# Mutations at a nanobody interface with a cupin domain-containing protein

The starting design is a nanobody (VHH) that sits against the strands and loops of a cupin domain-containing protein from Pseudomonadota, mainly through CDR2 and CDR3.

Target sequence: MSSVAVNLRQALDTIPDDQPFSLLGHHRCDEESMVGVITIHNTRPDGCWERHPRGDELLVILDGRMTMRVRQPDGALLAHELAPGHALLIPRGLPHTATLHTPSIKVLFVTPRYGTEEWVEPVPAG

Starting nanobody: EVQLVESGGGLVQPGGSLRLSCAASGFPLSTYGMSWVRQAPGKGLEWIGRIRITGLTIYNPSLESLVTISRDNSKNTLYLQMNSLRAEDTATYYCARAAPGGSDTGEDFDYWGQGTTVTVSS

Numbering is sequential along each chain, with no antibody scheme applied. In CDR2, R52 hydrogen-bonds to target T116 and the backbone of target P112 and R113, while I53, L56 and I58 supply hydrophobic packing. In CDR3, G101 and D104 pair backbone to backbone with target E118 and T116, respectively. Salt bridges join binder R50 to target E118 and binder E64 to target R113. All structures and outcomes here are computed predictions, untested by experiment.

## Round 1: R52N+Y59N

R52N+Y59N comes out far behind the starting design in the prediction. Asparagine is probably too short to reproduce the hydrogen bonds of binder R52, whereas Y59, also in CDR2, only grazes target R113 and Y114 before mutation. The variant cannot be placed reliably on the target, and the two effects cannot be separated.

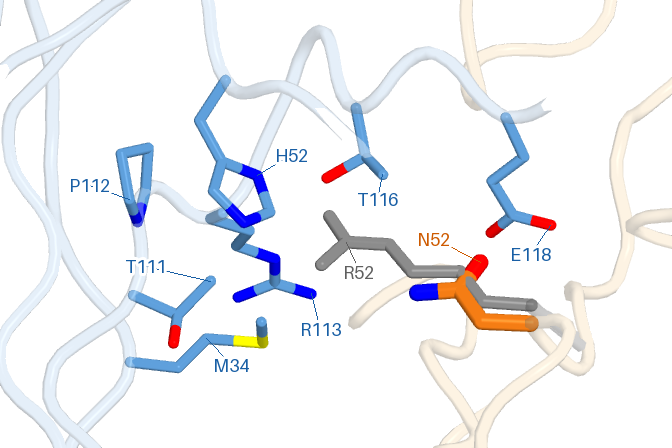
R52N is shown near target P112, R113, T116 and E118, with the old side chain gray, the new one orange and target residues blue. Dashes in these pictures mark polar contacts in a single prediction; the text goes by what most predictions agree on, which may be fewer bonds.

## Round 2: R50E+R52Y

R50E+R52Y is a much poorer predicted binder than the starting design. No dependable binding geometry emerges. Glutamate at binder position 50 could turn the salt bridge with target E118 into repulsion, and tyrosine lacks the multiple hydrogen-bond donors of binder R52; either may contribute.

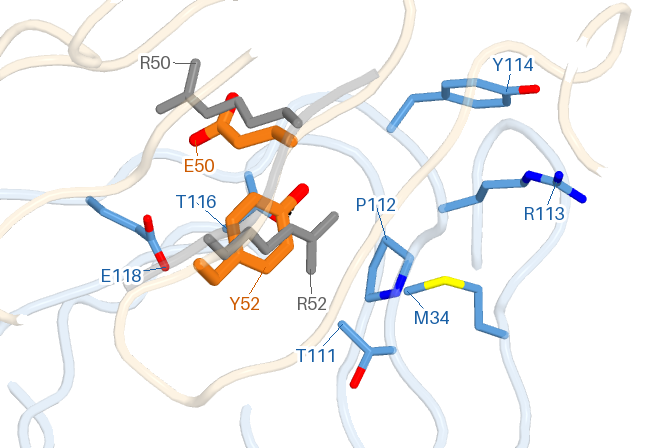
R50E+R52Y is shown with target P112, R113, T116 and E118.

## Round 3: R52D

R52D alone is expected to reduce affinity sharply relative to the starting design. Its placement is too uncertain to assign contacts. A short carboxylate cannot donate hydrogen bonds to backbone carbonyls as arginine does, and it may be repelled by target E118.

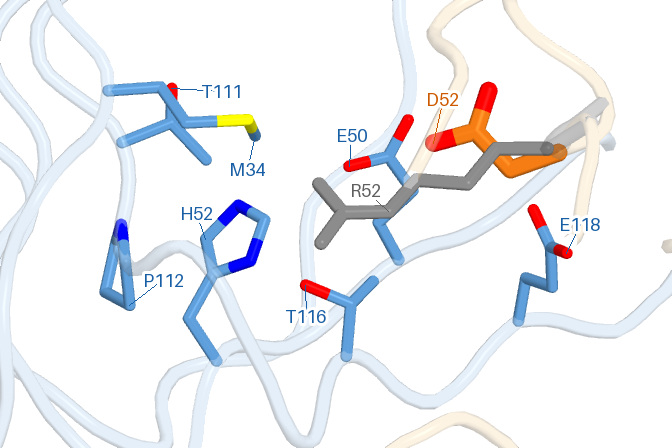
R52D, overlaid on the starting design's pose, is shown with target E50, P112, T116 and E118.

## Round 4: G102A

G102A comes out ahead of the starting design in the prediction and becomes the running best. Glycine and alanine at this CDR3 position both merely brush target T116, E117 and E118, and binder L56 loses its packing against target I38. The contacts do not explain the gain, although alanine might restrain the loop.

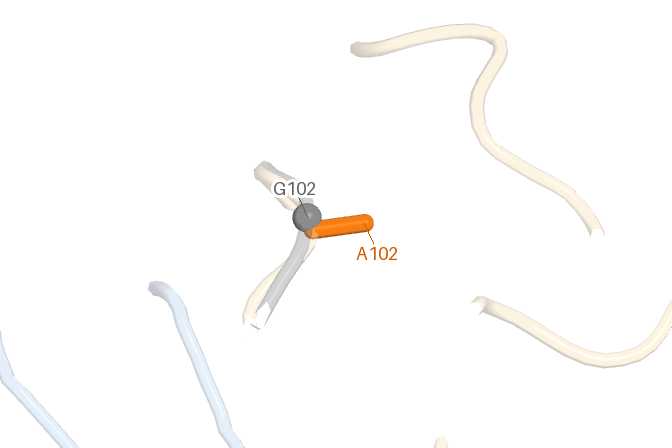
G102A is shown with no target residue close enough to draw.

## Round 5: S30W+G101I

Adding S30W+G101I gives a far poorer predicted binder than the running best. Before mutation, S30 in CDR1 scarcely meets target R44, while binder G101 bonds to the backbone of target E118. Branched isoleucine may obstruct that close approach, but the variant has no reliable pose, and the bulky tryptophan could also be responsible.

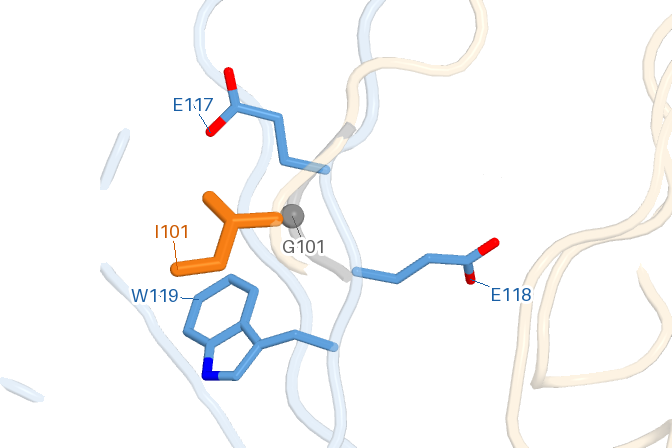
G101I is shown beside target E117, E118 and W119.

## Round 6: T105D

T105D is expected to enhance affinity and joins G102A in the running best. Aspartate keeps this CDR3 position packed against target Y114 and adds a salt bridge to target R54, a charge pairing that plausibly underlies the gain. Target Y114 also acquires packing from binder I58 and a hydrogen bond from the backbone of binder Y59.

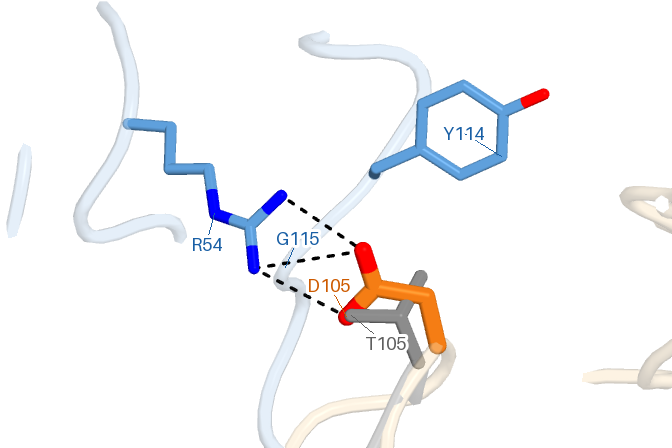
T105D is shown with target R54, Y114 and G115.

## Round 7: R52Q

With R52Q, the design falls behind the running best in the prediction. Glutamine still rests against target T116 and E118 but makes none of arginine's hydrogen bonds to target P112, R113 and T116. Packing alone thus appears insufficient to replace arginine.

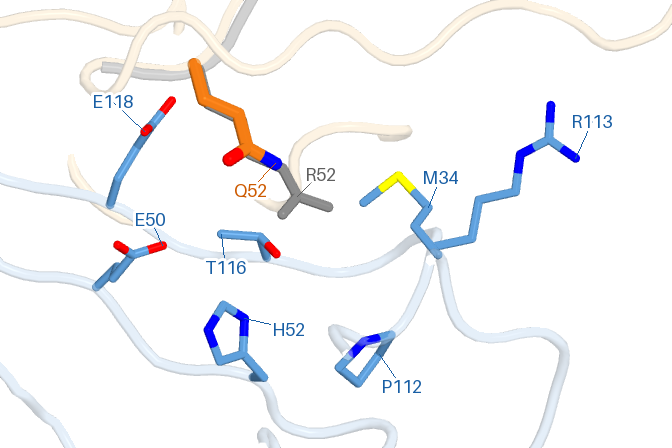
R52Q is shown among target P112, R113, T116 and E118.

## Round 8: R52K+D104S

R52K+D104S is expected to reduce affinity greatly compared with the running best. Lysine keeps the hydrogen bond to target T116 and forms a salt bridge with target E50, but gives up the backbone of target P112 and R113. Serine preserves the hydrogen bonds of binder D104 without its packing on target G115. Retaining a positive charge at position 52 does not rescue this pair.

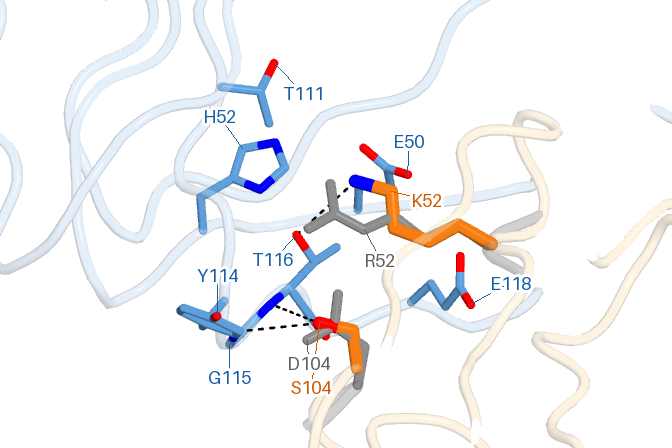
R52K+D104S is shown with target E50, G115, T116 and E118.

## Round 9: D104S

On its own, D104S is a poorer predicted binder than the running best. Serine again bonds to target G115 and T116 but no longer packs against the former. Binder R52 trades the backbone of target P112 and R113 for a salt bridge with target E50, suggesting that aspartate helps orient the arginine. The larger loss in round 8 implies an additional cost from lysine.

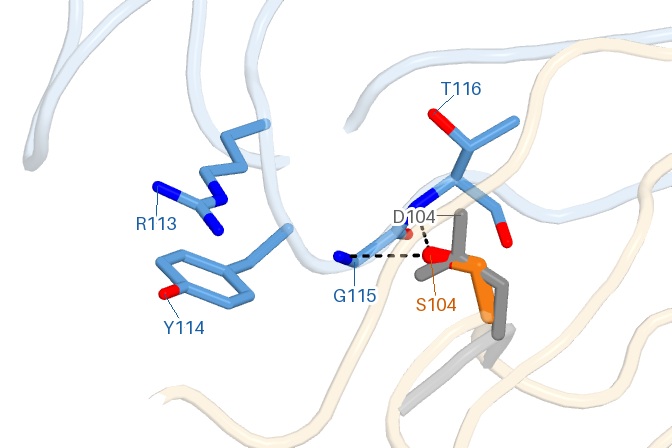
D104S is shown beside target R113, Y114, G115 and T116.

## Round 10: R52Y

The prediction puts R52Y far behind the running best. Tyrosine lies against target T116 and E118 and bonds to the T116 backbone, but the bonds to target P112 and R113 disappear. Binder D104 also loses its backbone pairing with target T116, so the ring may disturb the neighboring CDR3.

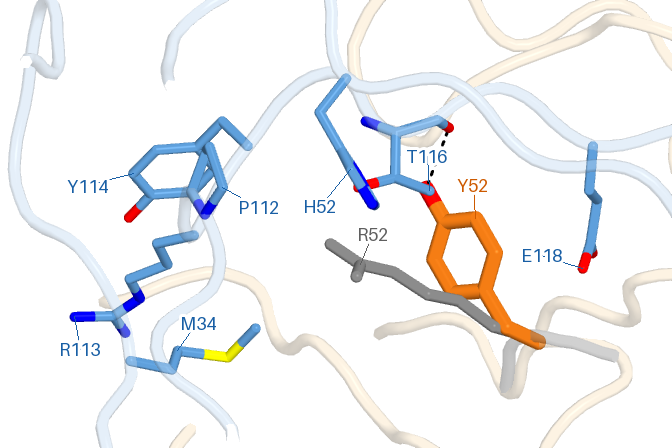
R52Y is shown with target P112, R113, T116 and E118.

## Round 11: T31V+A99K

T31V+A99K is a better predicted binder, and both mutations enter the running best. In CDR1, valine retains threonine's contact with target P45 and adds target C48, consistent with a methyl group suiting this nonpolar patch better than a hydroxyl. Position 99 in CDR3 has no persistent target contact before or after. Binder P61 gains packing on target Y114, and binder P100 regains it on target W119. Neither mutation is tested alone, so the credit remains unassigned.

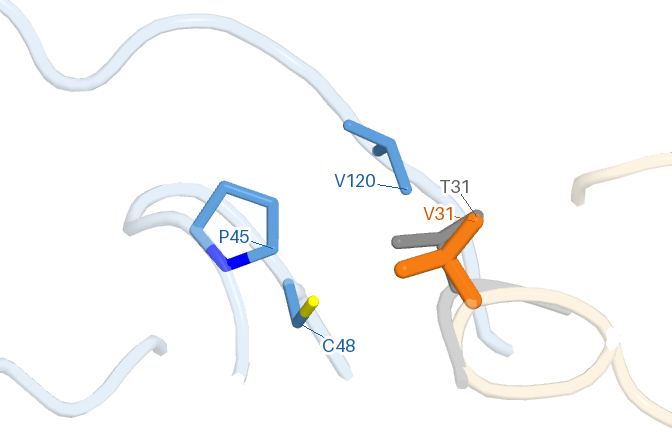
T31V is shown with target P45, C48 and V120.

## Round 12: G33A

G33A is expected to reduce affinity substantially from the new running best. This CDR1 position only skims target E118 with either residue, yet binder W47 and I58 lose their packing on target Y114, and I58 also leaves target R113. Even a methyl group may be enough to shift how the nanobody sits.

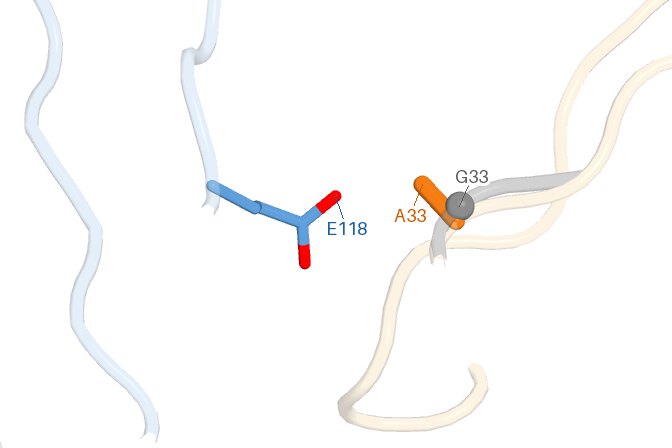
G33A is shown next to target E118.

## Round 13: R52Y

R52Y, now in the background containing T31V+A99K, comes out behind in the prediction. Tyrosine again bonds to the backbone of target T116 in place of P112 and R113, and binder W47 and I58 release target Y114. A new hydrogen bond from the binder G33 backbone to target E118 apparently fails to compensate.

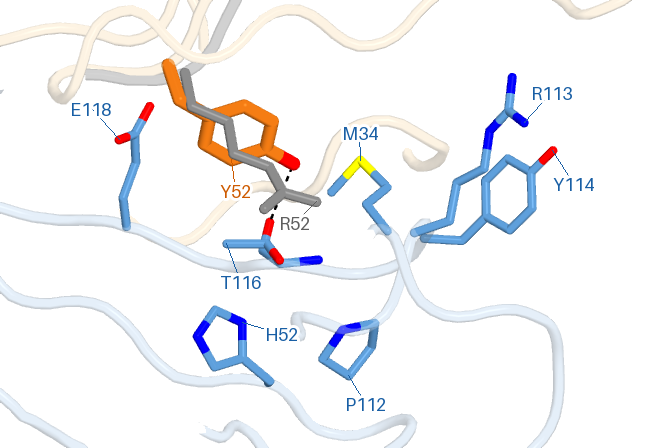
R52Y is shown in this background with target P112, R113, Y114 and T116.

## Round 14: G33K

G33K yields a much poorer predicted binder than the running best. Lysine makes a hydrogen bond to the backbone of target T116 that glycine lacks, but binder W47, I58 and Y59 all lose contacts with target Y114. Together with G33A, this suggests that a side chain here unsettles packing elsewhere.

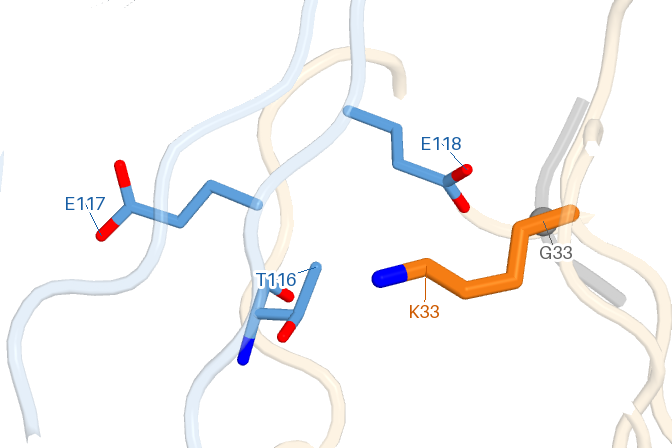
G33K is shown with target T116, E117 and E118.

## Round 15: S30A

S30A leaves predicted affinity about unchanged and is not carried forward. Serine lies at the fringe of the interface, just brushing target R44, and alanine makes no lasting contact. The hydroxyl seems to contribute little.

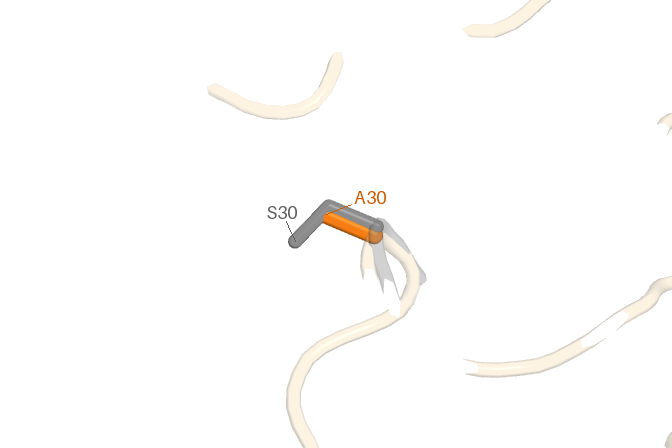
S30A is shown without target residues, none being close enough to draw.

## Round 16: R50G

R50G is expected to reduce affinity relative to the running best. By this stage binder R50 makes only marginal contact with target E118, and glycine has no steady partner. Binder I58 and P61 lose packing on target Y114, as does I58 on target R113, so the arginine may help by supporting its neighbors.

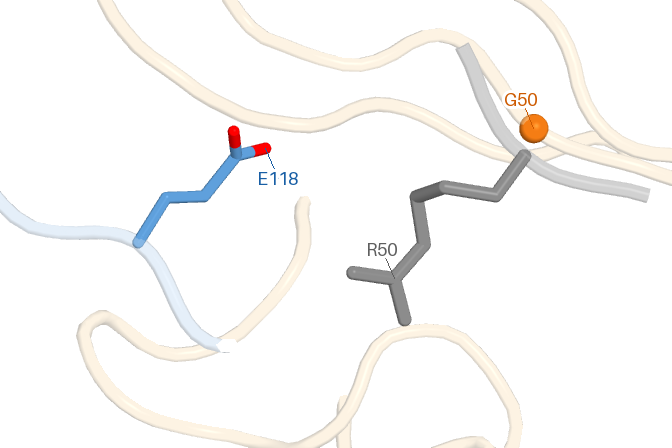
R50G is shown near target E118.

## Round 17: D104P

D104P trails the running best by a wide margin in the prediction. Proline lacks both a backbone NH and a polar side chain, which probably explains why the hydrogen bonds and packing with target G115 and T116 dwindle to a glancing contact. Binder R52 also loses its bond to target P112.

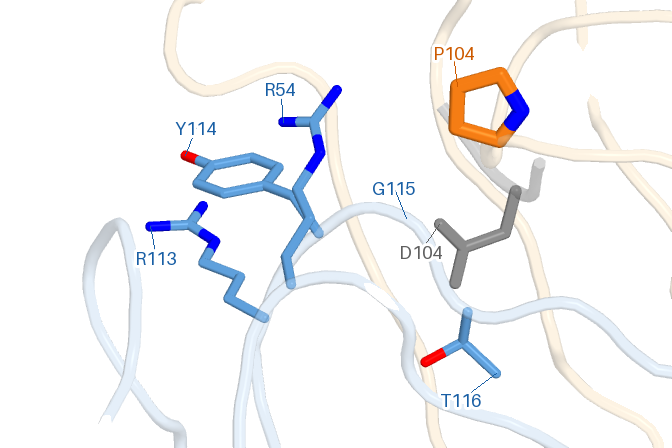
D104P is shown with target R113, Y114, G115 and T116.

## The final design and the target's preferences

The overall best is T31V+A99K+G102A+T105D, a far better predicted binder than the starting design, with a confidently modelled interface.

Final nanobody: EVQLVESGGGLVQPGGSLRLSCAASGFPLSVYGMSWVRQAPGKGLEWIGRIRITGLTIYNPSLESLVTISRDNSKNTLYLQMNSLRAEDTATYYCARAKPGASDDGEDFDYWGQGTTVTVSS

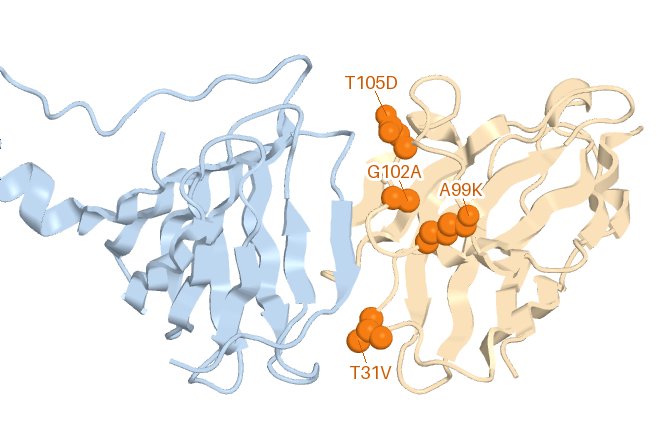
The final complex is shown with the target pale blue, the binder pale orange and side chains that differ from the start as orange spheres.

The predictions favor a binder that follows the target from P112 to W119 and hydrogen-bonds to its backbone. Arginine at binder position 52, with its reach and multiple donors, outperforms every replacement tried. Aspartate is preferred at 104, against target G115 and T116, and at 105, opposite target R54. Binder G101 supplies backbone pairing, and binder E64 complements target R113.

Around this polar center, binder W47, I58 and P61 pack against target Y114, while binder I53, L56 and P100 cover target C48, F109 and W119, respectively; these roles rest on modelled contacts alone. The predictions also favor alanine at binder position 102, arginine at 50, and valine at 31 together with lysine at 99, while position 30 tolerates alanine. They disfavor adding a side chain at 33, placing serine or proline at 104, and introducing bulk at 30 and 101 together. A new salt bridge or hydrogen bond appears useful only when the existing backbone bonds and the packing around target Y114 survive.